# Mutating a minibinder against the recombinase XerC

The starting design was a helical minibinder of 63 residues, modelled against a sequence from the Streptomyces site-specific tyrosine recombinase XerC.

Target sequence: MTIEPVTEPGSWGALRVPRARVVPLSAPPASYTAAVERYLTGAGIAKSSARIYRISLTTWGWMLAGEPAPTGPARRGAKPPVFPVPAIDDPALPEVLAELAAARADETDADTVNRELSIARKAIGWWQRQGWIVGDPTIGIERRPAPPDRTKALAEKGCR

Starting binder sequence: MRDLWLRWFRHLVRRLRRYLEGGYSDEEIRRFLRIFRIFLRIMRRRFRLRGFLEEVAEEEASQ

In silico complex, binder last:
Amino acid sequence: MTIEPVTEPGSWGALRVPRARVVPLSAPPASYTAAVERYLTGAGIAKSSARIYRISLTTWGWMLAGEPAPTGPARRGAKPPVFPVPAIDDPALPEVLAELAAARADETDADTVNRELSIARKAIGWWQRQGWIVGDPTIGIERRPAPPDRTKALAEKGCR
Amino acid sequence: MRDLWLRWFRHLVRRLRRYLEGGYSDEEIRRFLRIFRIFLRIMRRRFRLRGFLEEVAEEEASQ
């Protein structure tokens, strides 16, 4: 029996799994909704922002299902259909999501979808850092310019 | 995980059934069919579709 290899046991990670496929702390969530909850509790999102982030990300869960998000009292107890997390990395999903986001922007407004997109990309980035997904399904979505009249007048009054 | 894909697929089939019952514009139907076809392709990459459909049918019969 030869001596153990030149492997540096303490530093090479014999105790810390080599850089193969590693999920050392937690298994990836199975559904989009579970992934959203993991993000909201694990990413250090301030409590004051978490409610808005949850609403936004949950709305996109309904969008993926081809359903309008419930509003008002109908939101109570309503959950989007479970969307499998592995579908996020499918090469066909960016086209689907771009079409859905464009339709949503037409139905609501560009500012709303732009904010939702920013939040979605933050969640996606966090999921990528967990190793749960590799890609970004929002790469096909372009931010739309906001309509110029109402919101701009208020905001520009505050800027010099 | 397979169970989640079955639940997602059932949702898509229920949506398709609703579209067939009427009340939707041609554009809404075409958009849904494009998306439905893409999701079928996604599932086909992950499962052998025939066995998957048989399992869905068996689960519905057991309810």
């Amino acid at each position: 029996m030869t001596i153990e290899p030149v492997t540096e046991p303490g530093s090479w990670g014999a105790l810390r799994v080599p850089r193969a496929r590693v999920v050392p702390l937690s298994a990836p969530p199975a559904s989009y909704t579970a992934a959203v909850e993991r993000y909201l509790t694990g990413a250090g999102i301030a409590k004051s922002s978490a409610r808005i982030y949850r609403i936004s990300l949950t709305t996109w869960g309904w969008m993926l299902a081809g359903e309008p998000a419930p509003t008002g009292p109908a939101r109570r107890g309503a959950k989007p259909p479970v969307f499998p997390v592995p579908a996020i990395d499918d090469p066909a999903l960016p086209e689907v999501l771009a079409e859905l986001a464009a339709a949503r922007a037409d139905e609501t407004d560009a500012d709303t979808v732009n904010r939702e997109l920013s939040i979605a990309r933050k969640a996606i980035g966090w999921w990528q850092r967990q190793g749960w997904i590799v890609g970004d399904p929002t790469i096909g979505i372009e931010r739309r310019p906001a309509p110029p009249d109402r919101t701009k007048a208020l905001a520009e009054k505050g800027c010099r | 995980m397979r169970d989640l894909w079955l639940r997602w697929f059932r949702h898509l089939v229920r949506r398709l059934r609703r579209y067939l019952e009427g009340g939707y514009s041609d554009e809404e139907i075409r958009r849904f069919l494009r998306i439905f076809r893409i999701f079928l392709r996604i599932m086909r990459r992950r499962f052998r579709l025939r066995g998957f459909l048989e399992e869905v049918a068996e689960e519905e019969a057991s309810q």

All structures and binding effects described here were predicted by computation, not measured.

The binder lay against the target along its first two helices. On helix 1, Leu4, Trp5 and Trp8 covered a nonpolar patch around target Val82, Phe83 and Pro84, while His11, Arg15 and Arg18 gathered near target Glu67. On helix 2, Ile35, Ile38, Phe39 and Ile42 followed the target helix bearing Ala92, Val96 and Leu100. Beside them, binder Arg34 and Arg45 formed salt bridges with target Glu99 and Asp90, respectively. Each mutant was made from the running best, initially this design, and compared with it.

## Trp8Arg + Arg15Glu

Trp8Arg + Arg15Glu was computed to be strongly unfavorable. Binder Trp8 had nestled among target Leu64, Ala65, Val82, Phe83 and Pro84, and Arg15 had hydrogen-bonded to the backbone of target Gly66. The mutant could not be placed reliably. A charge in the nonpolar patch and a carboxylate beside target Glu67 were both plausible causes.

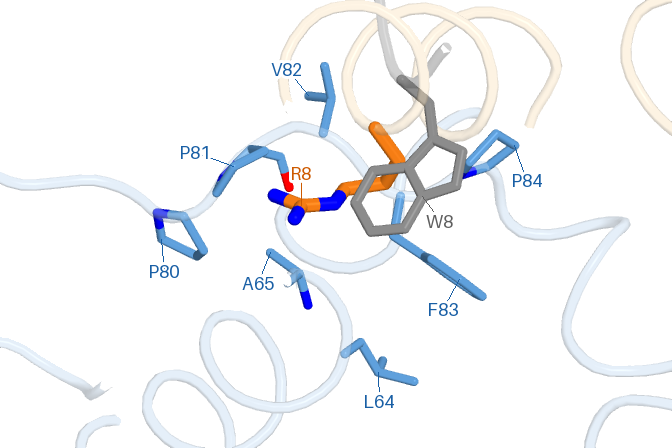
Trp8Arg overlaid on the earlier pose near target Leu64, Ala65 and Pro80 to Pro84, with the old side chain gray, the new one orange and target residues blue. Here and below, any dashes link polar atoms that lie close in one sampled model; only those that persist from model to model count as bonds in the text.

## Arg34Trp + Arg45Gln

The pair Arg34Trp + Arg45Gln was also computed to be very unfavorable. These helix 2 arginines had paired with target Glu99 and Asp90, and neither neutral replacement could form a salt bridge. Lost charge pairing was a reasonable explanation, although no dependable pose emerged to show the new contacts.

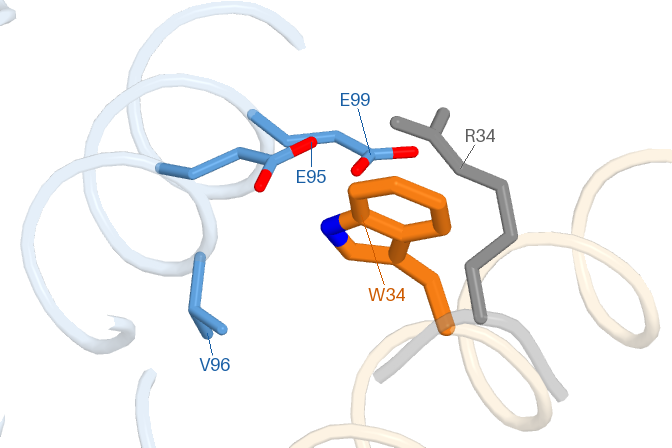
Arg34Trp overlaid on the earlier pose, with target Glu95, Val96 and Glu99.

## Met1Gln + Phe39Met

Met1Gln + Phe39Met was computed to be unfavorable. At the binder's N terminus, Gln1 gave up the contacts that methionine had made with target Ala30 and Pro86. On helix 2, Phe39 had rested against target Phe83 and Val96, whereas Met39 only grazed target Leu64 and Val96. The flexible chain may have filled this space less well than the ring.

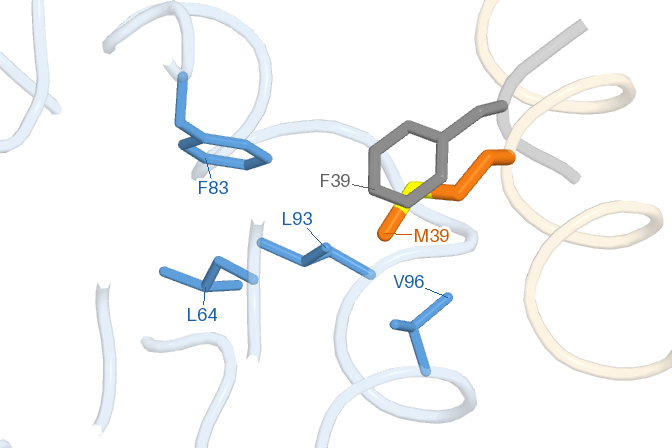
Phe39Met with target Leu64, Phe83, Leu93 and Val96.

## Trp8Phe + Ala57Phe

Trp8Phe + Ala57Phe was computed to be favorable, and both mutations entered the running best. The smaller ring at binder position 8 let go of target Leu64 but kept Ala65, Val82, Phe83 and Pro84. Binder Phe39 also reached target Leu93, perhaps reflecting a closer fit, although binder Glu27 came near the like-charged target Asp106. Position 57, on helix 3, had no stable target contact before or after, but its contribution could not be separated.

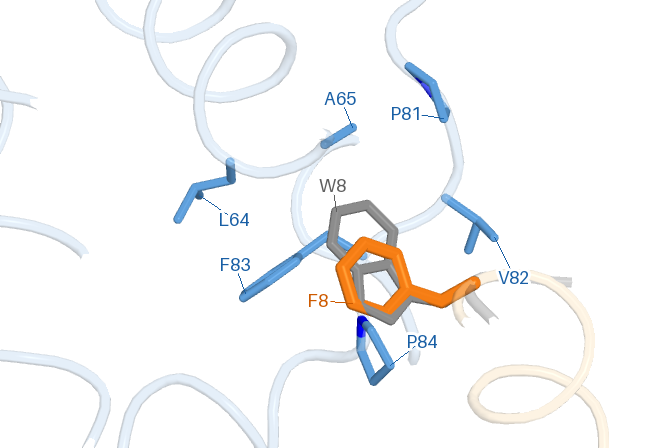
Trp8Phe among target Leu64, Ala65 and Pro81 to Pro84.

## Trp5Ile + Arg15Lys

For Trp5Ile + Arg15Lys, the effect was computed to be strongly unfavorable. Binder Trp5 had spanned target Pro84 and Ala87, while the smaller Ile5 reached only Pro84. Binder Lys15 kept the hydrogen bond to the target Gly66 backbone and gained a salt bridge with target Glu67. The lost aromatic surface therefore seemed the likelier cause.

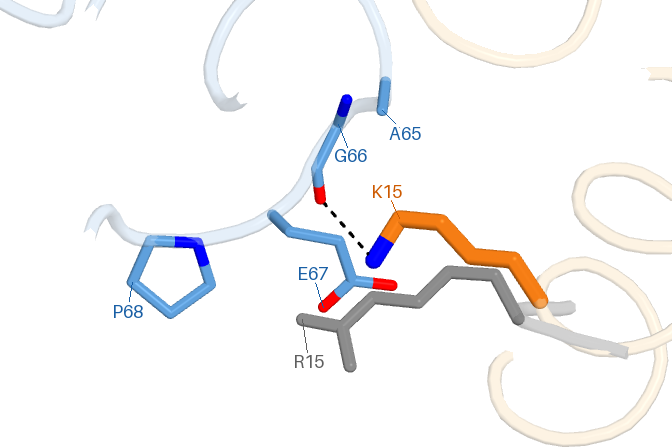
Arg15Lys beside target Ala65, Gly66, Glu67 and Pro68.

## Phe8Val + Ile42Met

Phe8Val + Ile42Met was computed to be unfavorable by a wide margin. Binder Phe8 had filled the patch around target Phe83, and Ile42 had lain against target Asp90 and Ala92. No trustworthy pose was found. Valine was probably too short to replace the ring, and its branching near the backbone may also have suited the helix poorly.

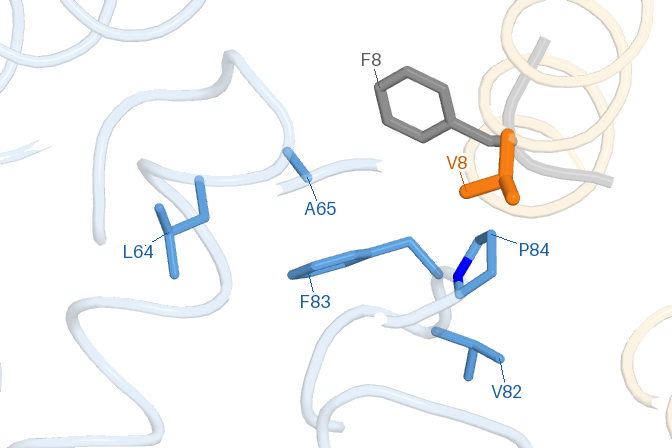
Phe8Val with target Leu64, Ala65, Val82, Phe83 and Pro84.

## Phe32Thr + Arg45Ile

Together, Phe32Thr + Arg45Ile were computed to be unfavorable. On helix 2, Thr32 exchanged the ring's packing against target Gly66 for a hydrogen bond to its backbone, while Ile45 lost the salt bridge to target Asp90. The binder shifted, moving its Arg31 from target Ala103 to Gly66 and Leu100. The new contacts apparently did not repay the losses.

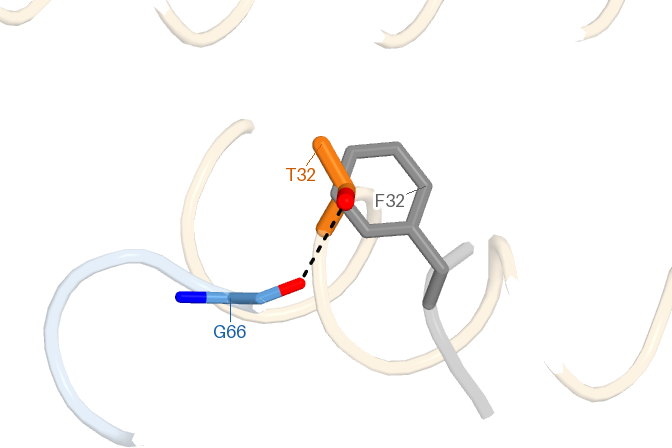
Phe32Thr next to target Gly66.

## Ile42Tyr + Arg46Gln

Ile42Tyr + Arg46Gln was computed to be highly unfavorable. Where binder Ile42 had fitted against target Asp90 and Ala92, the bulkier tyrosine merely brushed target Pro86 and Asp90. Binder Gln46 lost both the packing and the backbone hydrogen bond that arginine had made with target Pro86. This end of helix 2 seemed to have loosened.

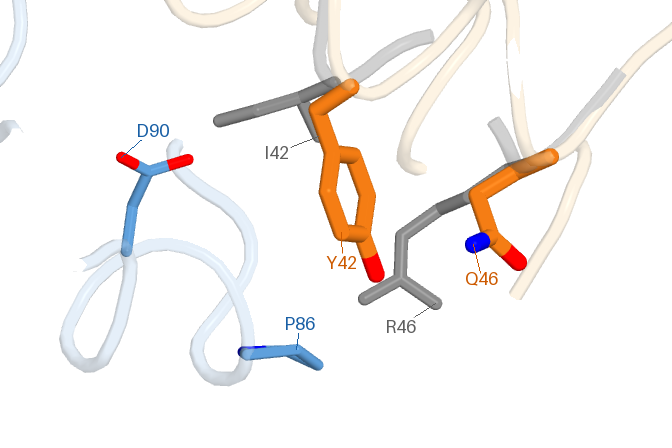
Ile42Tyr + Arg46Gln near target Pro86 and Asp90, with the old binder overlaid on the new pose.

## Tyr19Gln + Arg31Ala

The mutant Tyr19Gln + Arg31Ala was computed to be strongly unfavorable. Tyr19 on helix 1 had only skimmed target Gly66, and Arg31 on helix 2 had leaned on target Ala103. Neither replacement held a target contact, though binder Arg18 gained a salt bridge with target Glu67. These modest changes did not explain so large an effect.

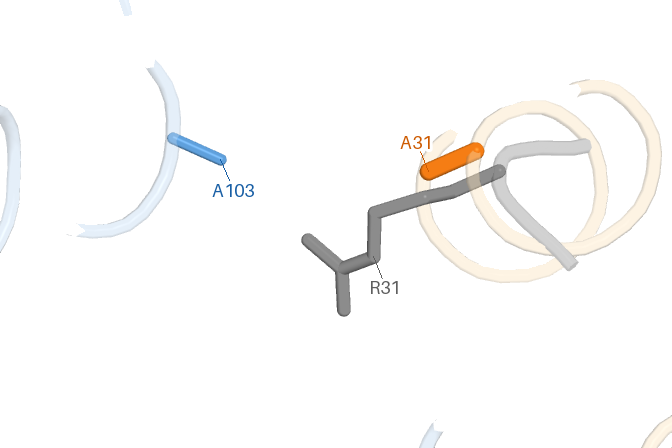
Arg31Ala beside target Ala103.

## Phe8Leu + Phe39Asp

Phe8Leu + Phe39Asp was computed to be very unfavorable. Both binder rings had touched target Phe83, with Phe39 also meeting target Leu93 and Val96. Without them, the mutant had no reliable placement. Burying aspartate among these nonpolar residues would be expected to carry a high cost, since its charge would lose water without gaining a partner.

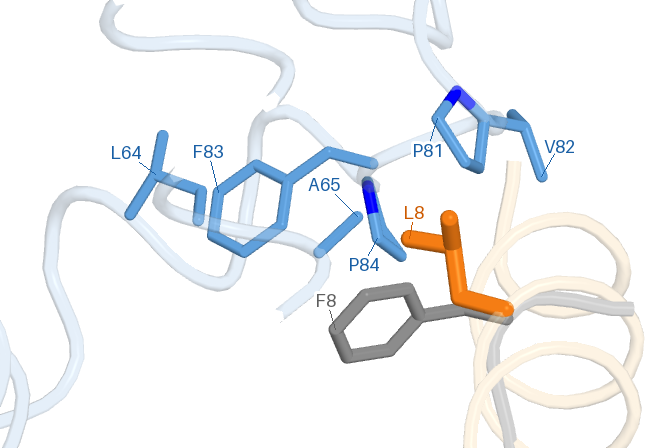
Phe8Leu overlaid on the earlier pose, with target Leu64, Ala65 and Pro81 to Pro84.

## Leu4Ile + Gly51Glu

Leu4Ile + Gly51Glu was computed to be favorable and became the running best. Binder Ile4 retained target Ala30, Val82 and Pro84 but not Ser31. Elsewhere, binder Ile42 gained target Leu93, Glu27 no longer sat close to target Asp106, and Arg46 lost its hydrogen bond to target Pro86. Position 51 had no lasting target contact in either form. Replacing glycine there may have steadied helix 3, but the contacts offered no clear explanation.

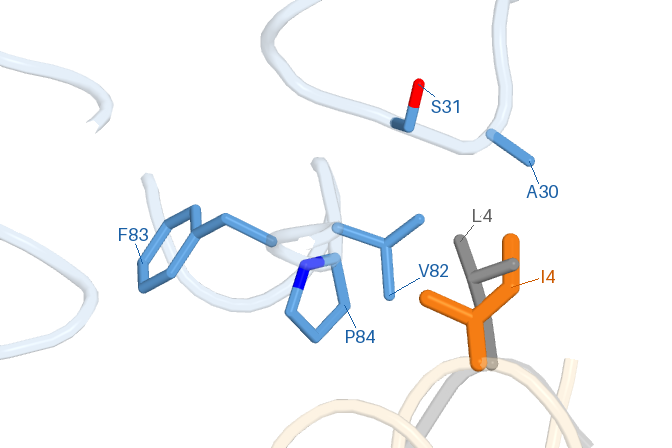
Leu4Ile with target Ala30, Ser31, Val82, Phe83 and Pro84.

## His11Glu + Phe39Val

With His11Glu + Phe39Val, the change was computed to be strongly unfavorable. His11 on helix 1 had hydrogen-bonded to target Glu67 and the backbone of target Ala65, while binder Phe39 had covered target Phe83 and Val96. The mutant's pose was uncertain. Glutamate probably repelled target Glu67, and valine may have left a nonpolar gap.

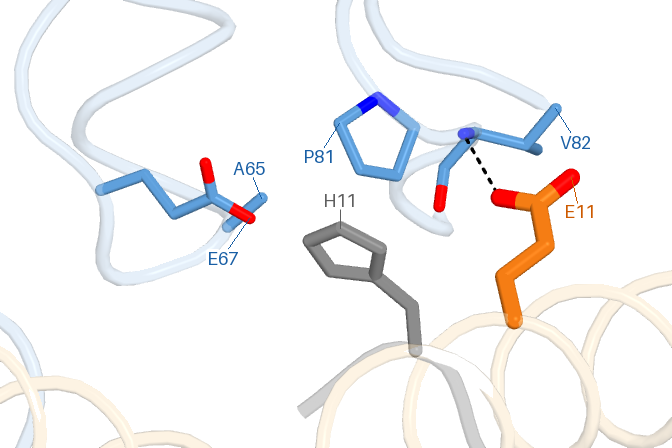
His11Glu near target Ala65, Glu67, Pro81 and Val82.

## Arg15Lys + Ile42Gln

Arg15Lys + Ile42Gln was computed to be unfavorable. Binder Lys15 formed a salt bridge with target Glu67 but lost the backbone hydrogen bond to target Gly66. Binder Gln42 hydrogen-bonded to target Asp90 while giving up target Ala92 and Leu93. The pose moved, and binder His11 came away from target Ala65. New polar contacts seemed a poor exchange for the earlier fit.

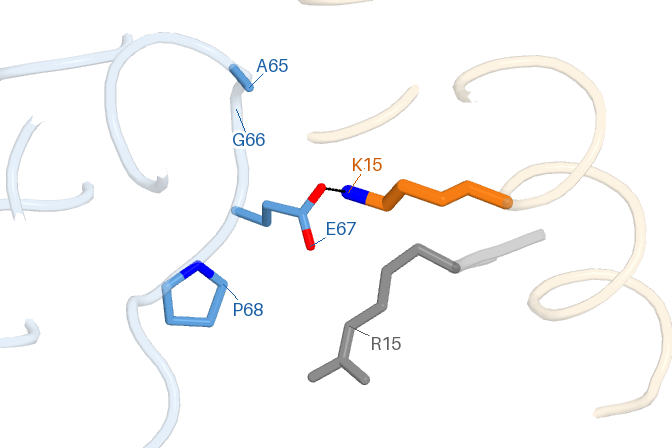
Arg15Lys with the target stretch from Ala65 to Pro68.

## Phe8Leu + Arg46Phe

The combination Phe8Leu + Arg46Phe was computed to be highly unfavorable. Binder Leu8 lost target Val82, Phe83 and Pro84, making only faint contact with target Leu64 and Ala65. Binder Phe46 settled on target Glu95, whereas arginine had lightly touched target Pro86. The binder shifted, and its Trp5, Arg7 and His11 lost contacts too, suggesting that the ring at position 8 had helped seat helix 1.

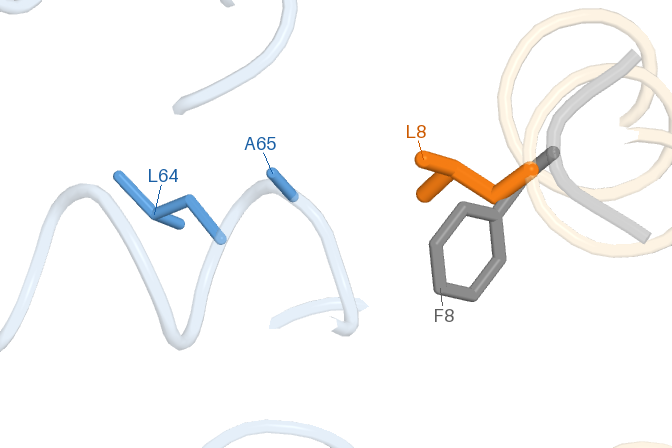
Phe8Leu near target Leu64 and Ala65, with the old binder overlaid on the new pose.

## Met1Gln + Val56Phe

Met1Gln + Val56Phe was computed to be favorable, and both mutations were carried forward. Binder Gln1 again lost target Ala30 and Pro86, and position 56 on helix 3 had no stable target contact before or after. Binder Arg15 and Arg18 gained salt bridges with target Glu67, which may have helped, although His11 lost target Ala65. Since Met1Gln was tolerated here, Phe39Met became the likelier cause of the earlier Met1Gln + Phe39Met result, albeit in a different background.

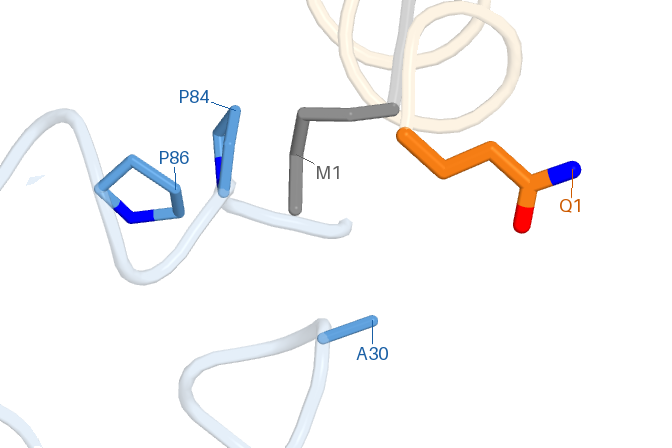
Met1Gln with target Ala30, Pro84 and Pro86.

## Trp5Tyr + Ile42Val

Trp5Tyr + Ile42Val was computed to be roughly neutral, leaving the running best unchanged. Binder Tyr5 kept target Pro84 but lost Ala87, and position 42 traded target Asp90 and Ala92 for Pro86 and Ala87. Binder His11 regained target Ala65, while Ile38 lost target Glu95 and Val96, so gains and losses may have balanced. Trp5Ile had also lost target Ala87, which hinted that keeping a ring mattered more than that contact.

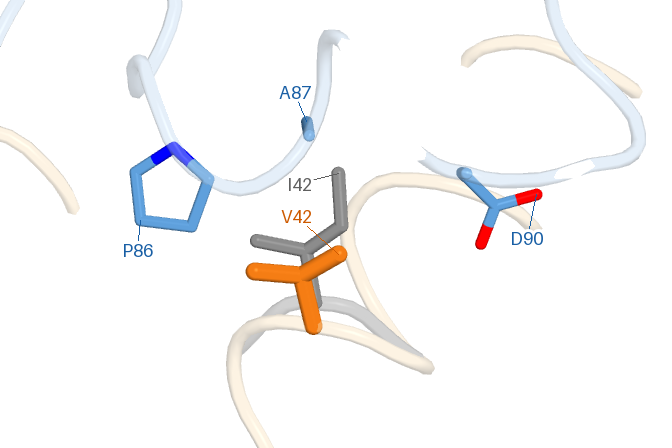
Ile42Val near target Pro86, Ala87 and Asp90, with the old binder overlaid on the new pose.

## The final design

The overall best carried Met1Gln + Leu4Ile + Trp8Phe + Gly51Glu + Val56Phe + Ala57Phe. Relative to the start, this set was computed to be strongly favorable, and the interface was predicted with confidence. Of the mutated residues, only Ile4 and Phe8 were in steady contact with the target.

Final binder sequence: QRDIWLRFFRHLVRRLRRYLEGGYSDEEIRRFLRIFRIFLRIMRRRFRLREFLEEFFEEEASQ

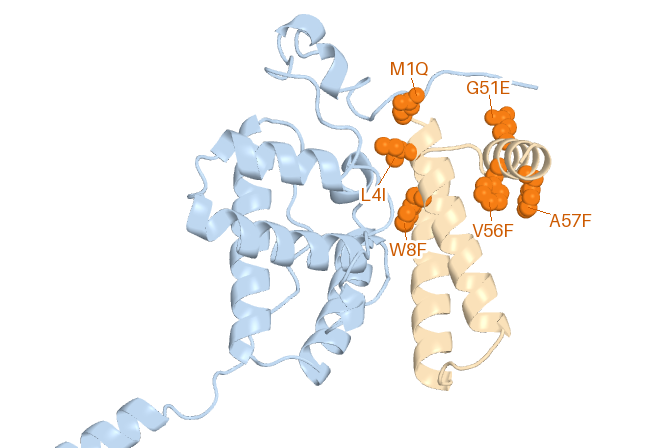
The final complex, with the target pale blue, the binder pale orange and side chains that differ from the start as orange spheres.

## What this target wants from a binder

The predictions favored an aromatic center, with phenylalanine at binder positions 8 and 39 around target Phe83, and tryptophan, or possibly tyrosine, at position 5 over target Pro84. Around it, the best design placed isoleucine at positions 4, 35, 38 and 42. Valine appeared tolerable at 42, whereas mutants carrying methionine, tyrosine or glutamine there fared worse.

At the rim, the predictions favored partners for the target's acidic residues: binder His11, Arg15 and Arg18 for target Glu67, binder Arg34 for target Glu99, binder Arg41 for target Glu95, and binder Arg45 for target Asp90. Mutations came in pairs and some of these positions were never varied, so each individual preference remained an inference. Overall, the predictions argued against replacing the central rings with aliphatic or charged side chains, placing acids near target Glu67, and removing the salt-bridging arginines of helix 2.